Substitutions in a minibinder against an ABC transporter ATPase subunit

The target is the ATPase subunit of an ABC-type multidrug transport system from Actinomadura.

Target sequence: MNPEPADTTPPVTTTPAADGTIGGIAPSAAGPAAGPGADGGRSGTGADEHASPALRVAAEGLTLRGARGPVFQDVSFSVPAGELAVISGVAGTGRTSLLLTLGGRMKPTSGTATVGDLELPGRLRAVQRVTSLGVVANVTDLDPTLTVREHLSEALDLREGLFGRWRGRGDRIRRALERVGLDVAPGTFAQDLLPDETQLLGAAIGLTGAPGVLLLDDVDEGLPPARQRALWERLRAVADSGATVLATCHDPEPAEGLARHVLILPDPRDALLEETSR

Starting binder sequence: MEELIREYRRIMEEFKREYRKLIREKRGPEEYREVAERFRRAMEETLAKLEEELRRYVEGDPEGEEAVERFRKRAYRLADRVIEQAYIPFKLFQ

In silico complex, binder last:
Amino acid sequence: MNPEPADTTPPVTTTPAADGTIGGIAPSAAGPAAGPGADGGRSGTGADEHASPALRVAAEGLTLRGARGPVFQDVSFSVPAGELAVISGVAGTGRTSLLLTLGGRMKPTSGTATVGDLELPGRLRAVQRVTSLGVVANVTDLDPTLTVREHLSEALDLREGLFGRWRGRGDRIRRALERVGLDVAPGTFAQDLLPDETQLLGAAIGLTGAPGVLLLDDVDEGLPPARQRALWERLRAVADSGATVLATCHDPEPAEGLARHVLILPDPRDALLEETSR
Amino acid sequence: MEELIREYRRIMEEFKREYRKLIREKRGPEEYREVAERFRRAMEETLAKLEEELRRYVEGDPEGEEAVERFRKRAYRLADRVIEQAYIPFKLFQ
Repeated sequence: MNPEPADTTPPVTTTPAADGTIGGIAPSAAGPAAGPGADGGRSGTGADEHASPALRVAAEGLTLRGARGPVFQDVSFSVPAGELAVISGVAGTGRTSLLLTLGGRMKPTSGTATVGDLELPGRLRAVQRVTSLGVVANVTDLDPTLTVREHLSEALDLREGLFGRWRGRGDRIRRALERVGLDVAPGTFAQDLLPDETQLLGAAIGLTGAPGVLLLDDVDEGLPPARQRALWERLRAVADSGATVLATCHDPEPAEGLARHVLILPDPRDALLEETSR
Repeated sequence: MEELIREYRRIMEEFKREYRKLIREKRGPEEYREVAERFRRAMEETLAKLEEELRRYVEGDPEGEEAVERFRKRAYRLADRVIEQAYIPFKLFQ
């Protein structure tokens, strides 16, 4: 007996093969959970089974040098698990590089960092697995021709593979959007998003991996001042929901009272001038 | 069908293993590109066979043919995204 009726909602890209080992071509038998004993998809249940605990982040003397001198130098800070931290600085102060270093995607020249119990630079790959990037220009750009839903579905495919567990995907996508407060139709193309909506989609994509730390870059870029405070309120709510959030920006003032930790990066040219004057 | 899905998963795991080796051995972007190209070729071969089997299964059904096309686009896009995401550390070491 087929336990569930055919799903008449949008075309499902999965179909059971003769033995149930391949899906994605015709409607799946695993449509919305409606049978007796279905959990009903309570948000707490999803968090308990698929979420990583929020992780603390700390750095001690963290330095990255490039061919033209320091990108950032002597950075020390500590962010408790589940809190929002702001990393502020003008252009050229190494905000993006610091974010990528804390995510294990760049190796620091000297100093150390910890993400939870994982120490950098020795545990780069382990840190990559527990941290997620949002939109980082020229590193993790969105595809303008994909919709919000398509972006989130692709993020789940990256975690689970093309033939991984797809049951409950609609609920996971919905919860990710709710968690960041992105209120657009899921069929909206990424190219039609406002700058703050683009950042929130990037955050939602990052959250599908259940990271201990969410890394968001340049969150105030292109955003009029009237919308900056509201964006920070949503990022604070993401942190309050059980993620550590590190976000870079130009101007930390709109985040006042929302972020407990503000790091202002010094201009690396000032450090170089100090060295040269010796 | 089952064998092809198993082969898809093996190719994905082999890429992850090769990627970890490149990171551990501190290899550069040229060595990454070689690994990524082997992964892309193997994946394209396997996906083409999967697509062929799926089209035979749905032959004559326009809705089925459309679903196979959506599968093809999604599968190839995913392989590209895997390569792009794994490239980030090597891109930053230029």

All structures and binding outcomes here are computed predictions, which only experiments could confirm.

Round 1 puts leucine in place of Gly64, a residue on the binder's third helix with no lasting target contact. The variant comes out about level with the starting design in the prediction. The pose shifts, but leucine finds no steady partner either, and the start remains the baseline.

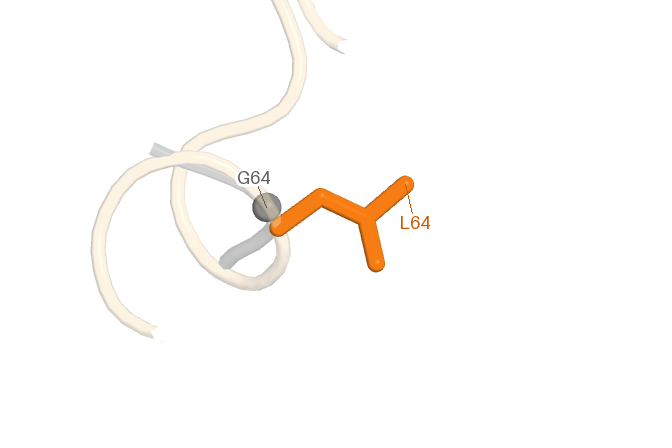
Leucine in place of Gly64, old residue gray and new orange, with no target residue (blue in other close-ups) near enough to draw. The close-ups each come from a single predicted structure, whose polar contacts are dashed; the discussion ignores those that don't recur across predictions.

Round 2 tries arginine in place of Lys91, which hydrogen-bonds to the backbone of target Asn138. The prediction is about even, so the baseline stands. Arginine only grazes Asn138 and its surroundings. In the shifted pose, binder Arg74 gains packing against target Asp157 while binder Leu92 loses target Met106, changes that may offset each other.

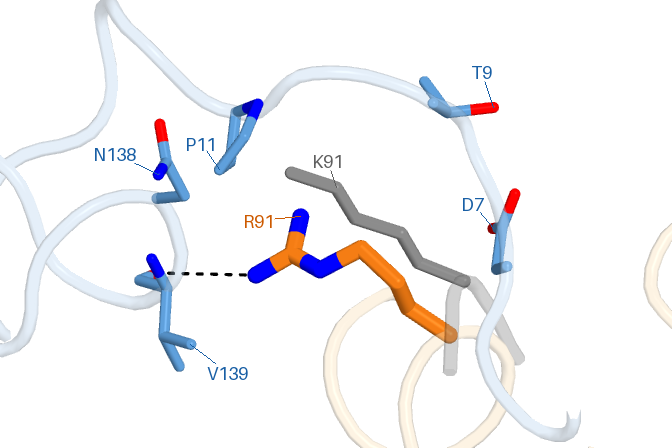
Arginine in place of Lys91, with target Thr9, Pro11, Asn138 and Val139.

Round 3 places phenylalanine in place of Ile5, a first-helix residue resting against target Phe163. This design comes out far behind in the prediction and is dropped. No reliable pose emerges, so crowding by the larger ring is only a possible explanation.

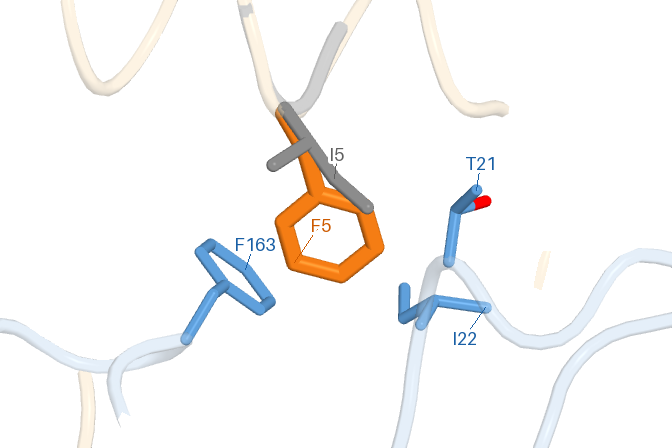
Phenylalanine in place of Ile5, overlaid on the earlier pose near target Thr21, Ile22 and Phe163.

Round 4 combines glutamate in place of Arg20, which lies against the like-charged target Arg125, with leucine in place of Ala75, which touches target Leu162. The prediction puts the pair far behind, without a dependable pose. Glutamate should suit a neighboring arginine, so excess bulk at position 75 is a suspect, but the effects are not separated.

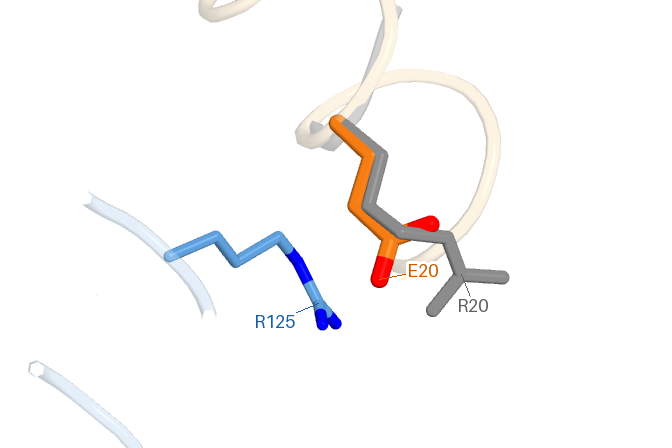
Glutamate in place of Arg20, overlaid on the earlier pose beside target Arg125.

Round 5 tests lysine in place of Tyr19, a first-helix residue that brushes target Arg125 and Gln128. It comes out ahead in the prediction, and Lys19 enters the baseline. The pose shifts and the lysine holds no persistent target contact, so the contacts do not explain the gain.

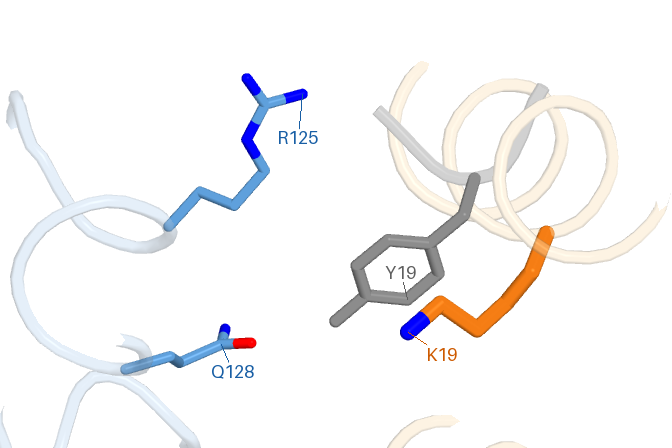
Lysine in place of Tyr19, with target Arg125 and Gln128.

Round 6 puts methionine in place of Ala75, whose methyl group meets target Leu162. The variant falls far behind in the prediction and has no trustworthy pose. Both larger side chains tried here accompany large losses, which suggests there is little room beside Leu162, even for a hydrophobic group. Alanine stays.

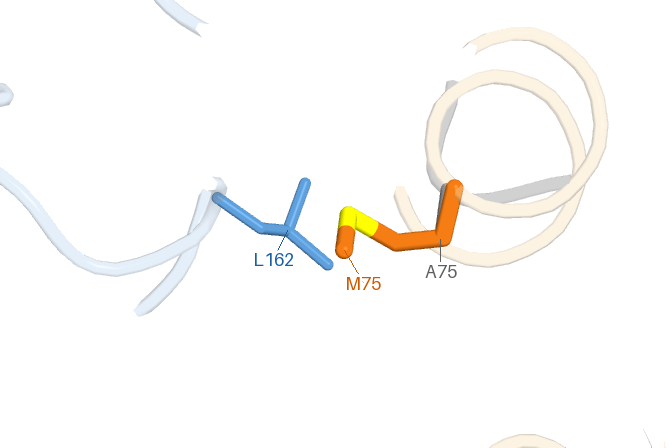
Methionine in place of Ala75, overlaid on the earlier pose beside target Leu162.

Round 7 pairs isoleucine in place of Arg20, now only skimming target Arg125, with tyrosine in place of Phe93, which leans on target Met106. Together they come out behind in the prediction, and neither is kept. The pose shifts, with isoleucine against Arg125 and tyrosine still on Met106. These contacts do not reveal which substitution is responsible.

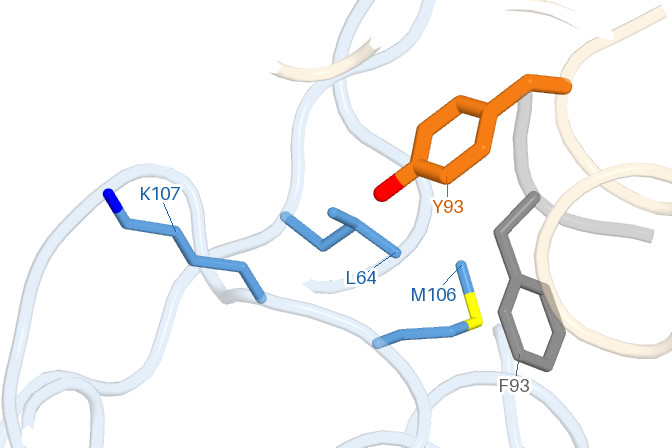
Tyrosine in place of Phe93, with target Leu64, Met106 and Lys107.

Round 8 tries glutamine in place of Phe93, the ring lying on target Met106. The prediction places it ahead, making this the new baseline. Glutamine has no stable target contact in the shifted pose. The ring is apparently dispensable, and a flexible polar residue near the chain's end may let the binder settle more favorably.

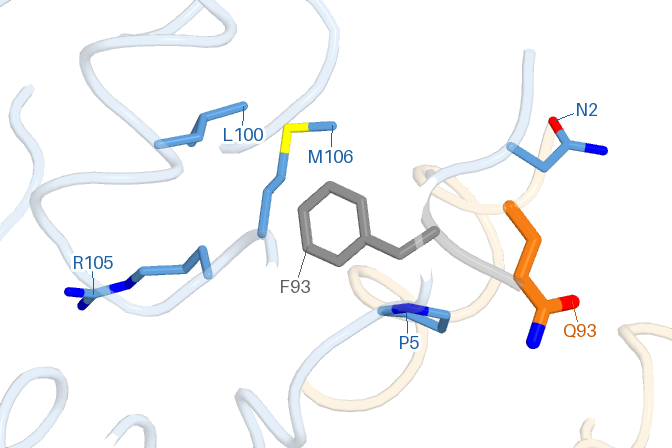
Glutamine in place of Phe93, with target Leu100, Arg105 and Met106.

Round 9 brings asparagine in place of Arg9, which lightly touches target Phe163, and glutamate in place of Pro89, which has no regular target partner. The design comes out ahead in the prediction, and both substitutions join the baseline. The binder takes a different pose, where Asn9 has no steady contact and Glu89 just reaches target Gln128. Removing proline may regularize the third helix, though neither substitution can be credited alone.

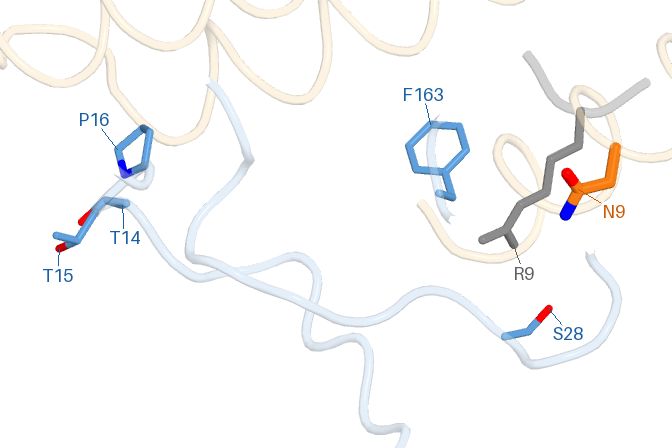
Asparagine in place of Arg9, with target Thr14, Thr15, Pro16, Ser28 and Phe163.

Round 10 tests tyrosine in place of Lys16, which makes no sustained target contact, and phenylalanine in place of Leu78, which nestles among target Asp157, Leu158 and Leu162. The pair lands far behind in the prediction and is discarded. Tyrosine gains no partner, while phenylalanine keeps leucine's neighbors. As the pose shifts, binder Tyr8 and Arg74 gain hydrogen bonds to the Leu162 backbone, but binder Phe71 loses its packing on that residue. The ring may disturb a close fit, although it is not tested alone.

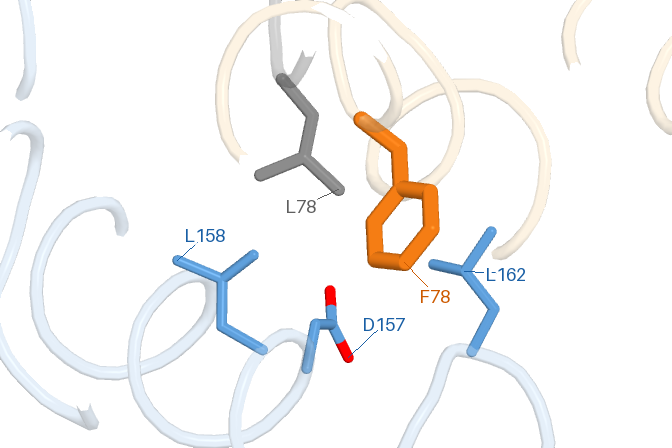
Phenylalanine in place of Leu78, with target Asp157, Leu158 and Leu162.

Round 11 puts serine in place of Leu54, a second-helix residue touching target Ile22, and threonine in place of Arg77, which forms salt bridges with target Asp143 and Glu154 and lies along target Leu146. The result is far behind the baseline in the prediction, with no reliable pose. These short polar residues probably give up both hydrophobic packing and charge pairing.

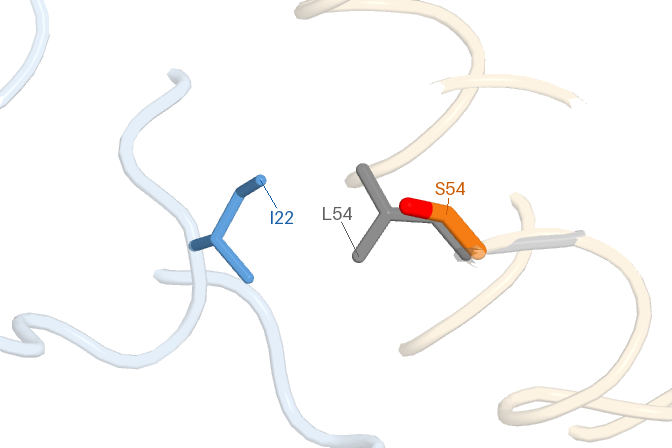
Serine in place of Leu54, overlaid on the earlier pose beside target Ile22.

Round 12 combines tryptophan in place of Tyr57, which grazes target Val12 and Thr14, with lysine in place of Arg77, the partner of target Asp143 and Glu154. The prediction leaves this variant far behind, its pose uncertain. Lysine keeps the charge but may not span both carboxylates as arginine's broad tip does. The bulky tryptophan could also be responsible.

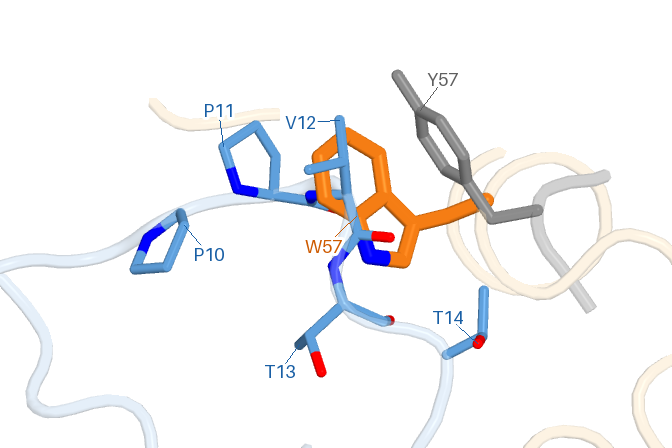
Tryptophan in place of Tyr57, overlaid on the earlier pose near target Pro10 through Thr14.

Round 13 tries valine in place of Tyr8, which lies across target Leu162 and Phe163. On its own, it comes out far behind in the prediction and yields no dependable pose. Valine is probably too short to cover this hydrophobic loop patch, and it is also a poor helix former.

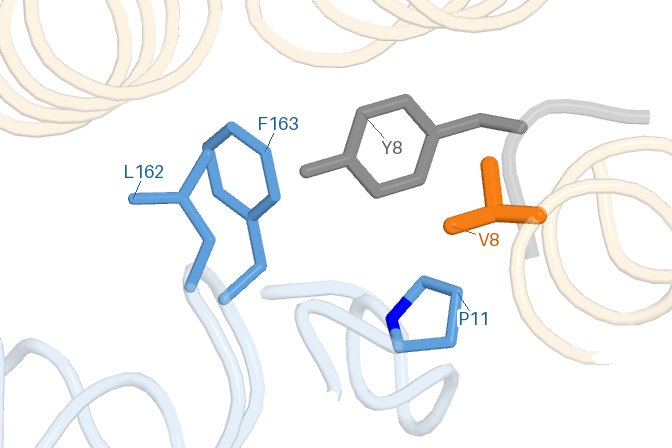
Valine in place of Tyr8, with target Pro11, Leu162 and Phe163.

Round 14 pairs glutamate in place of Gln85, which rests on target Leu158, with glutamine in place of Leu92, which sits against target Leu100, Arg105 and Met106. The design trails far behind in the prediction and cannot be placed reliably. Each substitution adds polarity beside a target leucine, so either could be costly.

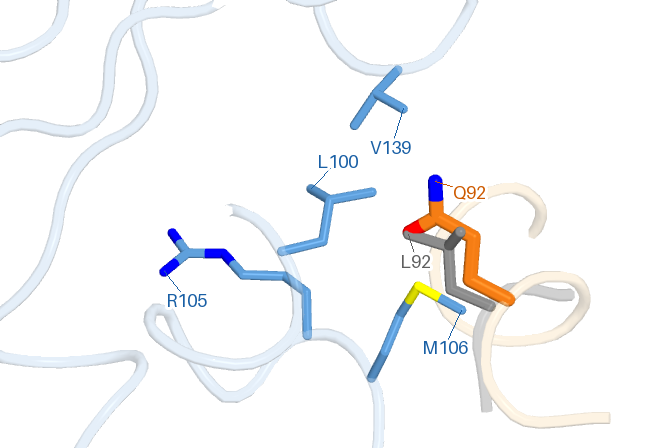
Glutamine in place of Leu92, overlaid on the earlier pose near target Leu100, Arg105, Met106 and Val139.

Round 15 tests aspartate in place of Leu92, at the same patch of target Leu100, Arg105 and Met106. It comes out far behind in the prediction, with no trustworthy pose. The nearby arginine might seem to invite an acid, but both polar replacements fit the inference that this site favors nonpolar packing.

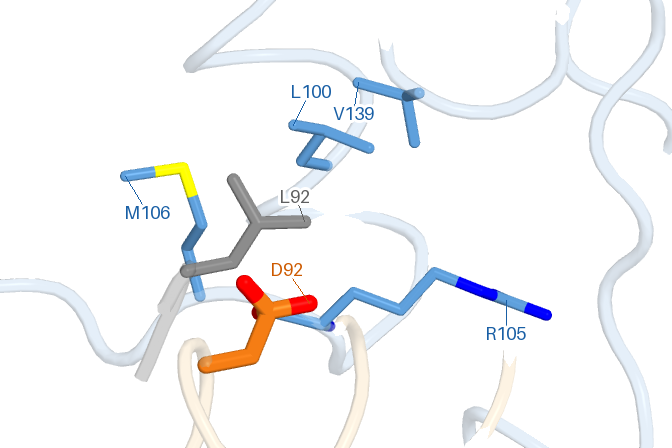
Aspartate in place of Leu92, with target Leu100, Arg105, Met106 and Val139.

Round 16 puts serine in place of Arg81, which lies against target Glu154 and forms a salt bridge with it. The prediction ranks it far behind the baseline. Serine hydrogen-bonds to Glu154 in a shifted pose, and binder Ala75 regains packing on target Leu162. These contacts apparently cannot replace arginine's charge and reach.

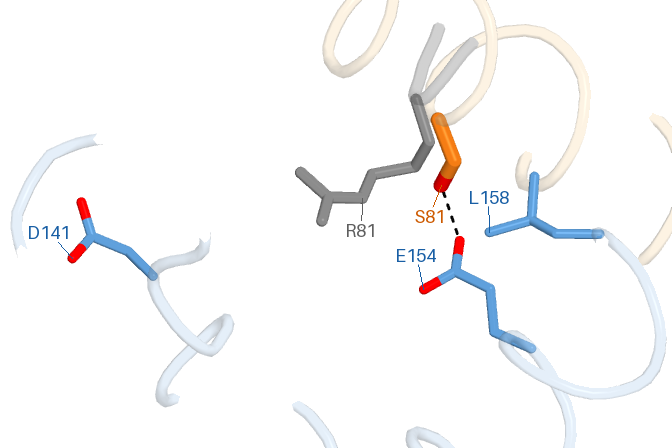
Serine in place of Arg81, with target Asp141, Glu154 and Leu158.

Round 17 tries glutamine in place of Arg81, the salt-bridge partner of target Glu154. It too comes out far behind in the prediction. Glutamine only brushes Glu154, the pose shifts, and binder Phe71 loses target Ile22. With both a short and a longer neutral residue losing ground, the positive charge probably matters.

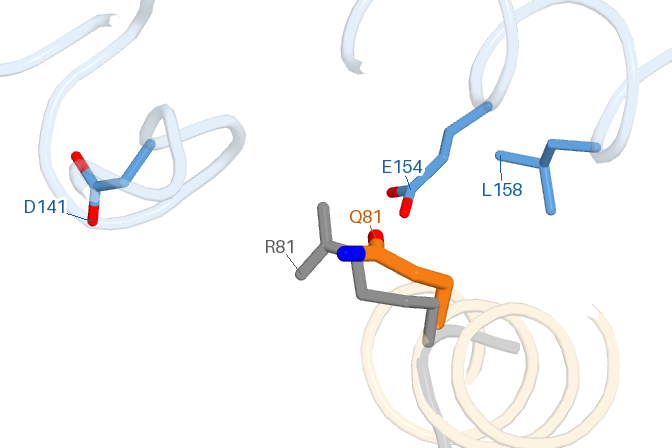
Glutamine in place of Arg81, with target Asp141, Glu154 and Leu158.

The best design is the baseline from round 9, carrying Asn9, Lys19, Glu89 and Gln93. It comes out far ahead of the start in the prediction, with a confidently modelled interface.

Final binder sequence: MEELIREYNRIMEEFKREKRKLIREKRGPEEYREVAERFRRAMEETLAKLEEELRRYVEGDPEGEEAVERFRKRAYRLADRVIEQAYIEFKLQQ

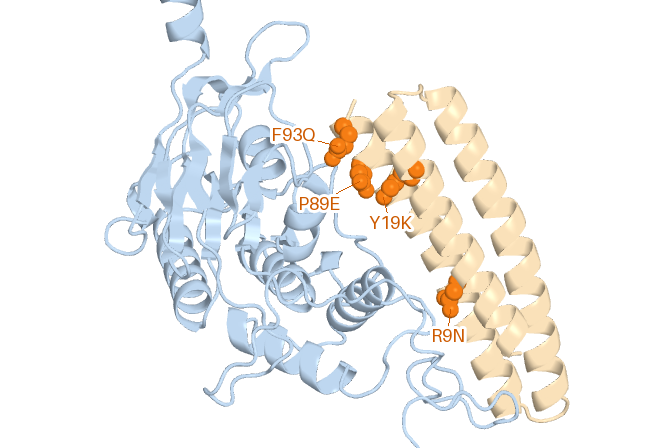
The final complex, with the target pale blue, the binder pale orange and side chains that differ from the start as orange spheres.

Against this target, the predictions favor hydrophobic cover for the loop at Leu162 and Phe163, supplied by binder Ile5, Tyr8, Leu50, Phe71 and Leu78. Binder Leu54 extends that cover to target Ile22, and binder Ile88 meets target Val139. They also favor nonpolar Leu92 on the binder against target Leu100, Arg105 and Met106. The target's acidic Asp143, Glu154 and Asp157 pair with binder arginines at positions 74, 77 and 81, with the clearest evidence for Arg81.

The predicted gains come from polar residues at the margins of the interface, which make little direct contact themselves. The predictions disfavor a ring at binder position 5, added bulk at 75, a short side chain at 8, neutral residues at 81 and polar ones at 92. Paired substitutions also argue, less firmly, against enlarging Leu78 or replacing Arg77.